Designing a minibinder for a bacterial RimJ/RimL acetyltransferase

The target is a bacterial protein N-acetyltransferase of the RimJ/RimL family.

Target sequence: MKIREFEIDNDFDIIKDWITDERTHAMWSANHLIYPLDKDNLCKVLSEIKEMFGDKAFVAVTDEGSVVGFYCYSLNNTTNEGMLKFVVVSPQVRGKGVAGEMIKLALKEAFDNPDANAVHLNVFPENIRAKKFYEKIGFKERRTDENAFMFKDEAWGRCNMVISKLL

Starting binder sequence: NDFLDNVDFAFLTKEEFERLKDVLRELRREYKKTKKGSKKNKKLKRQIDRAIEILIRNLDLSQ

Computed backbone of the complex, before any changes:
Amino acid sequence: MKIREFEIDNDFDIIKDWITDERTHAMWSANHLIYPLDKDNLCKVLSEIKEMFGDKAFVAVTDEGSVVGFYCYSLNNTTNEGMLKFVVVSPQVRGKGVAGEMIKLALKEAFDNPDANAVHLNVFPENIRAKKFYEKIGFKERRTDENAFMFKDEAWGRCNMVISKLL
Amino acid sequence: NDFLDNVDFAFLTKEEFERLKDVLRELRREYKKTKKGSKKNKKLKRQIDRAIEILIRNLDLSQ
Repeated sequence: MKIREFEIDNDFDIIKDWITDERTHAMWSANHLIYPLDKDNLCKVLSEIKEMFGDKAFVAVTDEGSVVGFYCYSLNNTTNEGMLKFVVVSPQVRGKGVAGEMIKLALKEAFDNPDANAVHLNVFPENIRAKKFYEKIGFKERRTDENAFMFKDEAWGRCNMVISKLL
Repeated sequence: NDFLDNVDFAFLTKEEFERLKDVLRELRREYKKTKKGSKKNKKLKRQIDRAIEILIRNLDLSQ
């Protein structure tokens, strides 16, 4: 598995169908992306997070050349913390360790930067599977806000999780 | 900036999120005009960092 930059004209049609229900889409995007996933909207959002935070978007590619994962990442030079955003994998490879391999590669790249002391992310605590997955990788809960997001009639929290660079 | 000081960053509305993006853009424009290390430069830097913190807290969630 290798990581490369996301290429919207080549990769969008691959990722557009990975999330096919509105609730899962909201858990992934916190409605910062419209449902169903739209190419122009995604391009606009990726440009905005690049402008605001310096984010780049990446894909995970198998040795066979299949695109199987997506995420965004930037380093905050004030806090010396990187942040992972919009992490998603192909449903065809779920339960095969693909997400774990992708995140470990992302952390290796992040911590190769001497200015990166930690990496963090936000997850809905109601997304029990994702929260357990990040705990297994070594992320630890740093802060949880209650009732931070409303999906229709459901109130969700927001959990910030962090992993520190080992010295 | 009164908006930045008074926003509840745990519960940003869509409109507040969009407004905070515009505030960040303006803060950055003003920051570029200041002498590095001046009182105004340092104040704008703290406001920029605060705006980024609020936006990041409200921006995204991983699957």

Nothing here comes from an experiment: both the structures and the effects on binding are computational predictions.

Once serine is introduced in place of Gln63, the binder is predicted to bind neither more tightly nor more weakly. Both residues hydrogen-bond to the target's Val87 backbone to backbone, which may be why the side chain matters little. Elsewhere, binder Asn58 loses its backbone hydrogen bond to target His32 at no evident cost. The starting design remains the template, meaning the best design so far, on which each new variant is built.

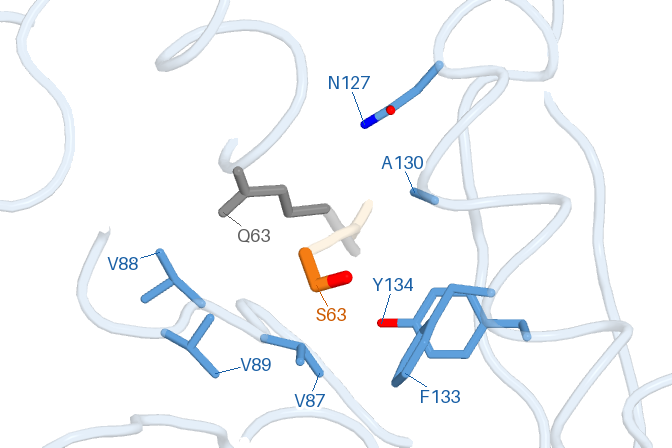
Serine (orange) in place of Gln63 (gray), with target residues in blue, including Val87, Ala130 and Tyr134. Only one of the repeated predictions is pictured each time, with dashes for its possible hydrogen bonds; the text follows the consensus of the predictions, so the two can differ.

In terms of predicted binding, asparagine in place of Arg25 makes the binder far inferior to the template. The arginine, on the binder's second helix, forms a salt bridge with the target's Glu51. Asparagine is shorter and uncharged, so losing that bridge is a likely cause, though the variant cannot be placed on the target reliably enough to read its contacts.

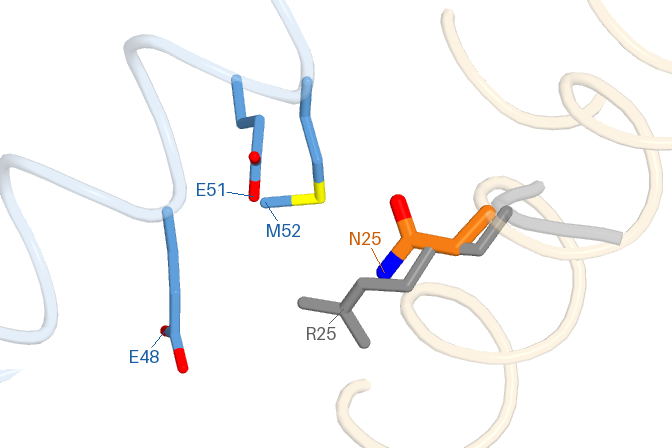
Asparagine in place of Arg25, with target Glu48, Glu51 and Met52.

As a result of putting methionine in place of Asn58, computed affinity holds. This position in the binder's third helix bonds to the target's His32 through its backbone, and methionine does the same. The asparagine amide appears dispensable, but the mutation offers no advantage and is not kept.

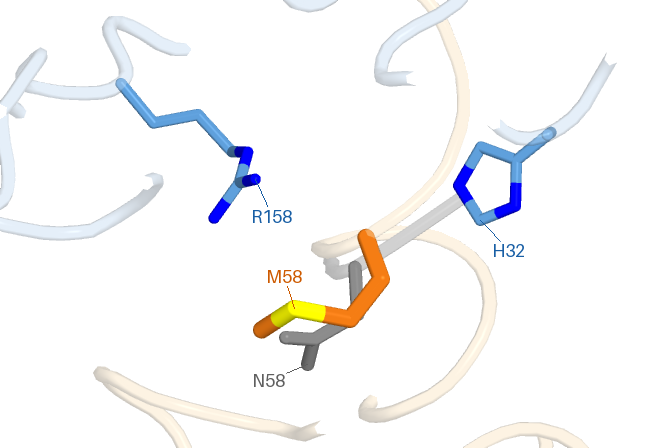
Methionine in place of Asn58, with target His32 and Arg158.

With lysine in place of Arg28 and glutamate in place of Lys45, the binder becomes much weaker in the prediction. In the template, Arg28 on the second helix hydrogen-bonds to the backbone of target Glu51 and Met52 and rests against the latter, while Lys45 on the third helix bonds to target Thr78. The variant has no dependable binding geometry. Lysine lacks arginine's broad array of hydrogen-bond donors and glutamate reverses a charge, so either mutation, or both, could be responsible.

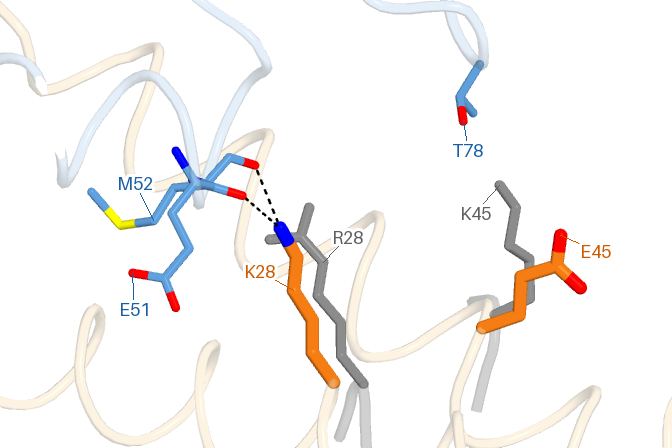
Lysine in place of Arg28 and glutamate in place of Lys45, with target Glu51, Met52 and Thr78.

For binding the target, glutamate in place of Arg25 is expected to be far inferior to the template. Again the modelled complex is too uncertain to interpret, but an acid here would presumably repel the target's Glu51, which arginine attracts. Together with the asparagine variant, this suggests that the position needs a long, positively charged side chain.

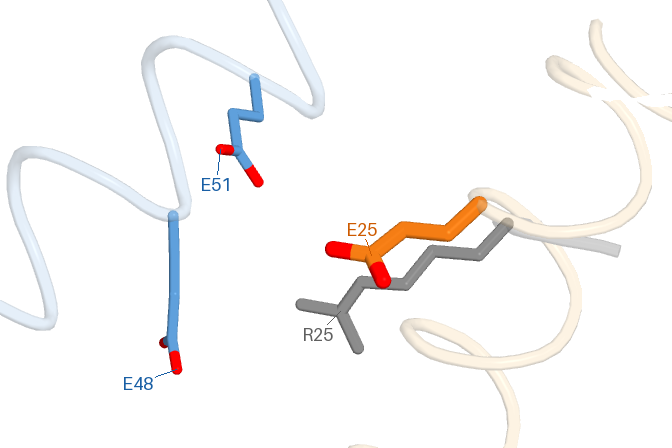
Glutamate in place of Arg25, with target Glu48 and Glu51.

With lysine in place of Leu59, predicted affinity drops sharply. The leucine sits in the binder's C-terminal loop, nestled against the target's His32, Phe53 and Lys85. No trustworthy arrangement emerges for the variant. A plausible reading is that a positive charge is unwelcome in a spot suited to hydrophobic packing, especially beside another lysine.

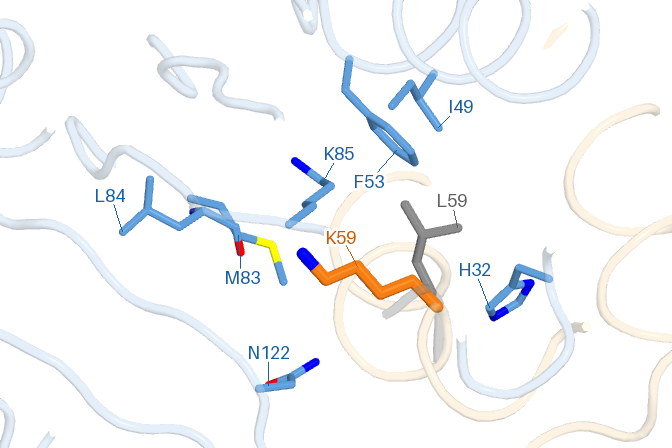
Lysine in place of Leu59, overlaid on the template's pose, with target His32, Phe53 and Lys85.

Once glutamate is introduced in place of Ile56, the binder is predicted to bind more tightly. Like the isoleucine, this third-helix glutamate lies against the target's Phe53 and Met83, and its backbone hydrogen-bonds to target Asn122. These unchanged contacts do not explain the gain. The variant becomes the new template.

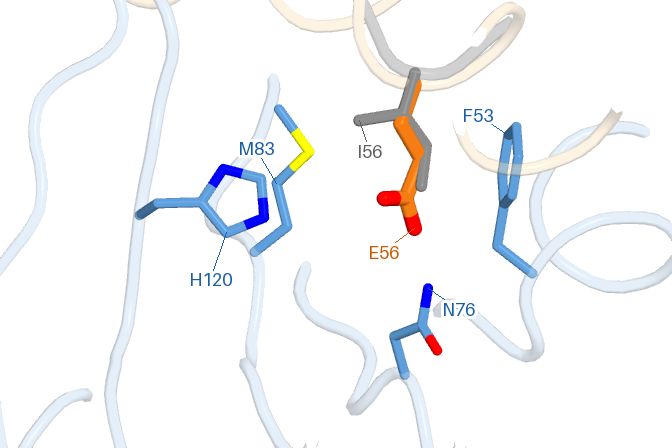
Glutamate in place of Ile56, with target Phe53, Asn76, Met83 and His120.

In terms of modelled binding, aspartate in place of Arg57 makes the binder inferior to the template. The arginine, also on the third helix, forms a salt bridge with target Asp145 and leans on target Arg143 despite their shared charge. Aspartate bridges to Arg143 instead, but gives up both that packing and the link to Asp145. Next door, binder Glu56 loses its backbone bond to target Asn122, pairs with target Lys85 and comes near the like-charged target Asp55. Matching one charge seems not to make up for a shorter reach.

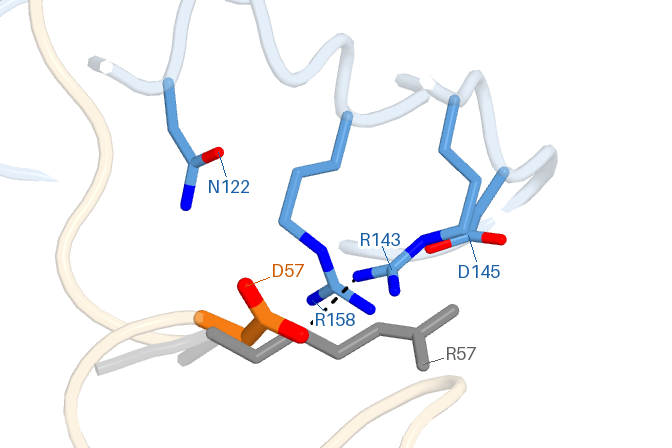
Aspartate in place of Arg57, with target Asn122, Arg143, Asp145 and Arg158.

As a result of putting glycine in place of Asp60, predicted affinity increases. The aspartate, in the C-terminal loop, only grazes the target's Asn122, whereas glycine makes a hydrogen bond with it between the two backbones. Binder Glu56 also gains a salt bridge to target Lys85, and binder Phe11 trades contact with target Asn147 for Phe149. Glycine's flexibility may let the loop settle more comfortably. The mutation is carried forward alongside Glu56.

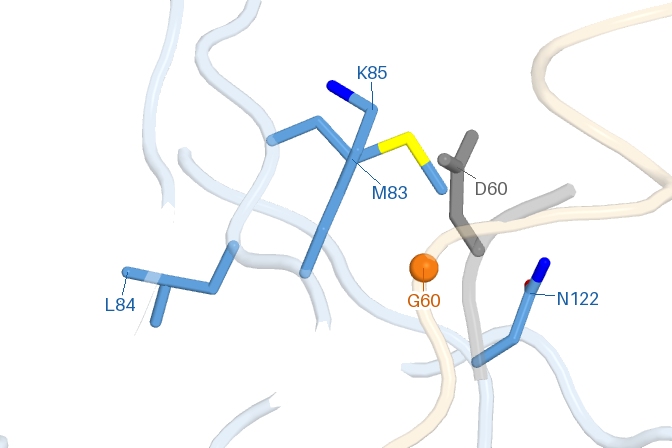
Glycine in place of Asp60, with target Met83, Leu84, Lys85 and Asn122.

Once tyrosine stands in place of Phe17, computed binding is neither tighter nor weaker. Either ring reaches from the second helix to rest on the target's His32, and the added hydroxyl finds no partner on the target. Small shifts around binder Arg25 and Glu56 make no net difference, and the template keeps phenylalanine.

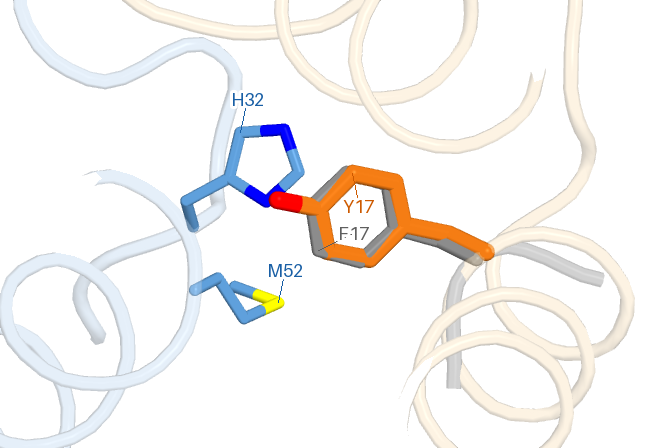
Tyrosine in place of Phe17, with target His32 and Met52.

For binding the target, glutamate in place of Phe9 is predicted to make the binder superior to the template. The phenylalanine, in a loop near the binder's N-terminus, merely brushes target Arg158, and the glutamate has no consistent contact at all. Elsewhere, binder Asn58 gains a hydrogen bond to target Arg158, while binder Arg25 loses its packing against target Glu51. The benefit may be indirect, since the contacts at position 9 do not account for it. Glu9 joins the template.

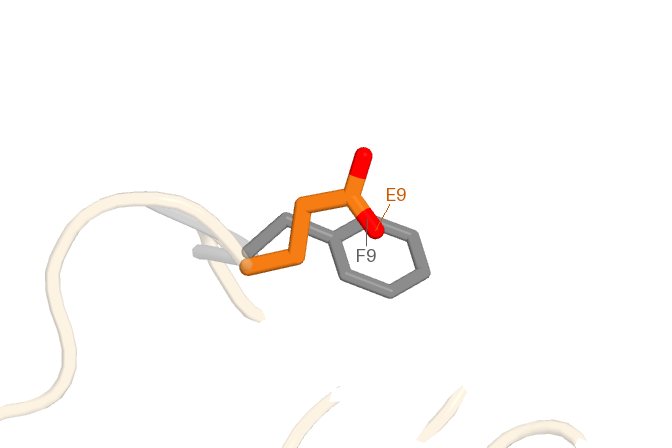
Glutamate in place of Phe9, with no target residue near enough to be drawn.

With tyrosine in place of Glu56, predicted affinity decreases greatly. The ring keeps the contacts with target Phe53 and Met83, extends to target Asn76 and Lys85, and hydrogen-bonds to target Ser74. However, binder Arg57 and Leu59 both lose their backbone bonds to target Asn122, and Leu59 leaves target His32. The bulky side chain appears to win its own contacts by displacing its neighbors.

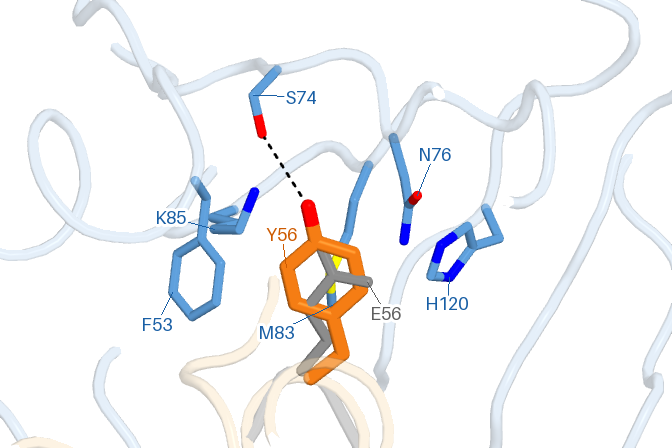
Tyrosine in place of Glu56, with target Phe53, Ser74, Asn76, Met83 and Lys85.

Once tyrosine is introduced in place of Leu61, the binder is expected to bind about as tightly as before. Both loop residues touch the target's Ala30, Asn122 and Phe124. Tyrosine adds packing and a hydrogen bond with target Arg158, but loses contact with target Val123 and a backbone bond to target Val87, and binder Ser62 lets go of target Tyr134. Gains and losses seem to cancel, so leucine stays.

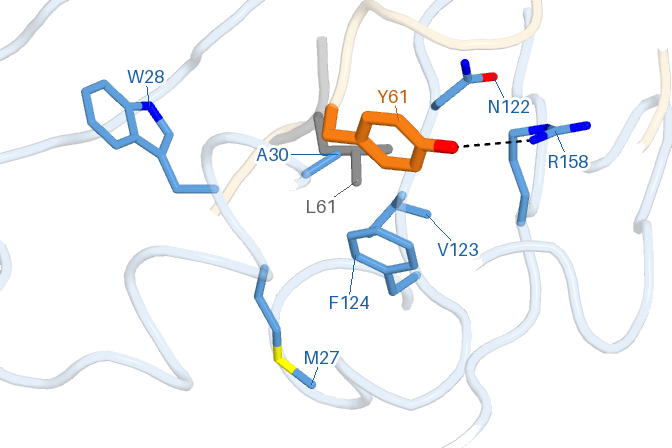
Tyrosine in place of Leu61, with target Ala30, Asn122, Val123, Phe124 and Arg158.

In terms of computed binding, arginine in place of Lys21 leaves the binder on par with the template. From the second helix, both side chains form a salt bridge with the target's Glu48 and lie against its Met52. Arginine adds some packing on Glu48 but does essentially the same job, and it is not adopted.

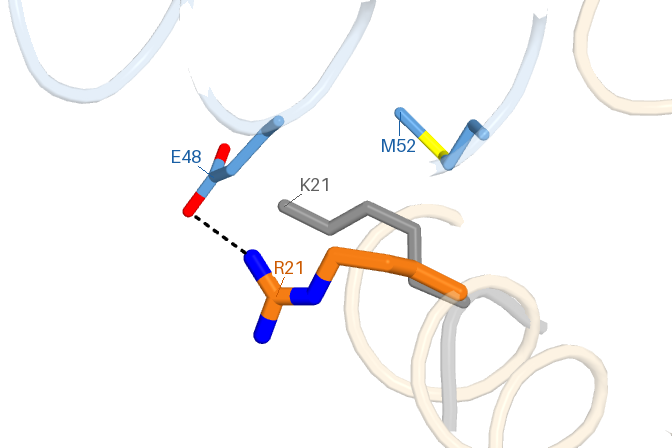
Arginine in place of Lys21, with target Glu48 and Met52.

As a result of putting tyrosine in place of both Lys21 and Arg57, predicted affinity increases. Binder Tyr21 gives up the salt bridge to target Glu48 and spreads its ring over that residue, Met52 and Phe53. Binder Tyr57 exchanges the salt bridge to target Asp145 for a hydrogen bond and removes a positive charge from beside target Arg143. It also lies against the target's Arg143, Asp145, Arg158 and Asn160 and bonds to the Arg158 backbone, while binder Glu9 now forms a salt bridge with Arg143.

Broader packing and less repulsion are plausible reasons for the gain, but neither mutation is tested alone, so the credit belongs to the pair. Both enter the template.

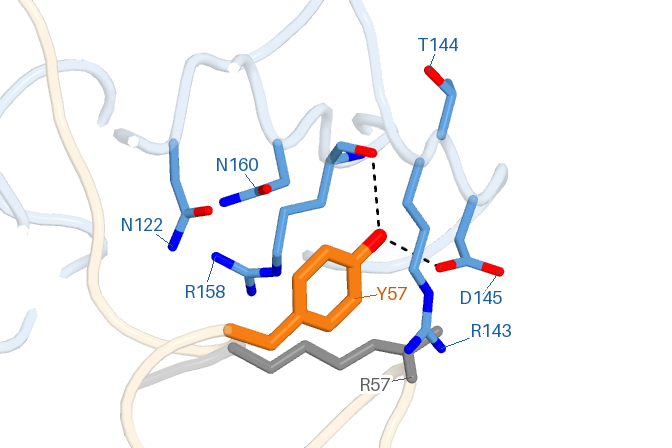
Tyrosine in place of Arg57, with target Arg143, Asp145, Arg158 and Asn160.

Once tyrosine is introduced in place of Gly60, modelled binding becomes weaker. In this template the glycine makes only glancing contact with the target. Tyrosine reaches the target's Ala30, Phe124 and Arg158, hydrogen-bonding to the last, but binder Tyr57 loses its bond to the Arg158 backbone. Binder Ala10 and Phe11 also part from target Asp145 and Phe149, respectively. Since glycine outperforms both aspartate and tyrosine, the loop may fit best with no side chain here.

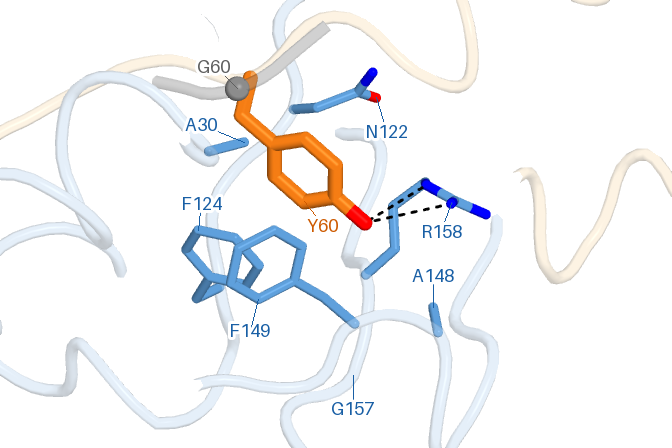
Tyrosine in place of Gly60, with target Ala30, Phe124, Phe149 and Arg158.

For binding the target, tyrosine in place of Asn58 is predicted to be far inferior to the template. The ring settles on target Arg158, and the backbone bond to target His32, which both asparagine and methionine support, disappears. Binder Phe11 comes away from target Ala148 and Phe149, and the backbone of binder Tyr57 no longer bonds to Arg158. A rigid ring probably crowds a space that can accommodate a flexible chain.

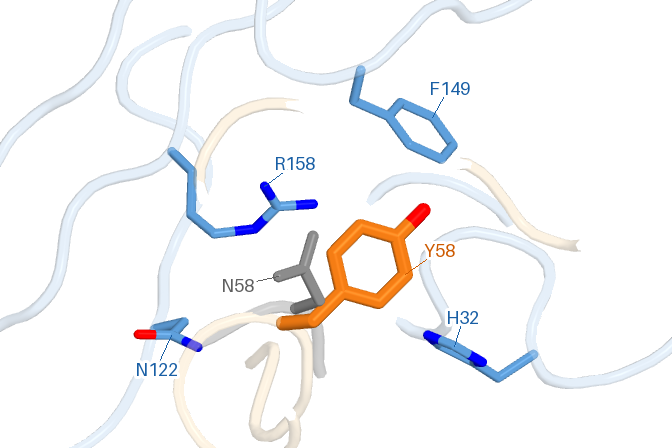
Tyrosine in place of Asn58, with target His32, Phe149 and Arg158.

With alanine in place of Tyr57, computed affinity falls steeply. The residue's backbone still bonds to the target's Asn122 and Arg158, but the side-chain hydrogen bonds vanish, along with the packing across target Arg143, Asp145, Arg158 and Asn160. Binder Tyr21 also shifts from target Phe53 toward Glu51. This points to an important role for the Tyr57 side chain in this template, without showing how much of the earlier paired gain it supplies.

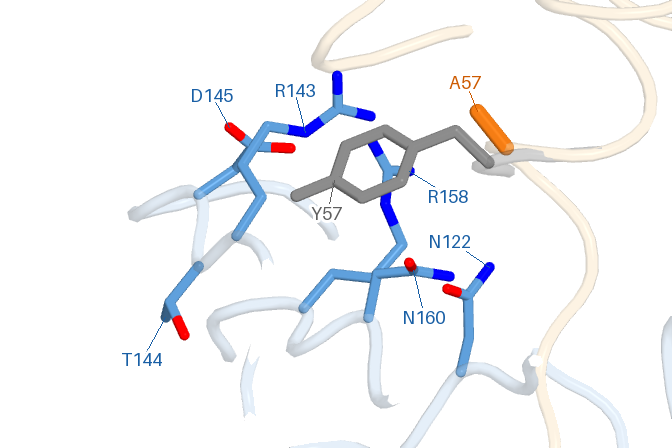
Alanine in place of Tyr57, with target Asn122, Arg143, Asp145, Arg158 and Asn160.

The best design overall carries Glu9, Tyr21, Glu56, Tyr57 and Gly60. It is predicted to bind far better than the starting design, and its interface is modelled with confidence.

Final binder sequence: NDFLDNVDEAFLTKEEFERLYDVLRELRREYKKTKKGSKKNKKLKRQIDRAIEILEYNLGLSQ

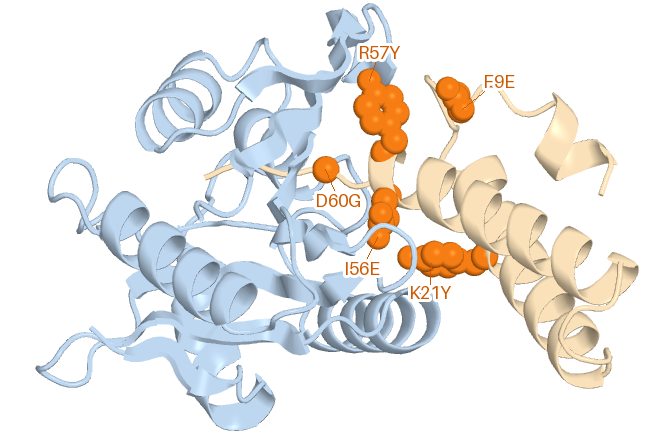
The whole final complex, with the target in pale blue, the binder in pale orange and the side chains that differ from the start as orange spheres.

Against this target, the predictions favor a binder that covers the hydrophobic patch at target Met52 and Phe53 and anchors itself with polar contacts nearby. Binder Tyr21, Leu24, Ile52, Leu55 and Leu59 provide the cover, though the middle three are not varied here. Binder Arg25 supplies a long, positive partner for target Glu51. Binder Arg28 and Lys45, tested only together, are best kept as donors to the target's backbone and its Thr78.

Around the end of the binder's third helix, the predictions favor glutamate at 56, a nonaromatic residue such as asparagine or methionine at 58, and glycine at 60, with the nearby backbone free to bond to target Asn122 and His32. Position 57 does best with a large side chain that can both pack and hydrogen-bond beside target Arg143 and Asp145, here tyrosine, introduced together with Tyr21. Glutamate is preferred to phenylalanine at binder position 9, while positions 17, 61 and 63 tolerate the substitutions tried.

The predictions argue against neutralizing or reversing the binder's charge at 25, putting lysine at 59, shortening the side chain at 57, or adding a bulky ring at 56, 58 or 60. At each of those three positions, tyrosine makes new contacts of its own while other binder residues lose theirs, and predicted binding suffers.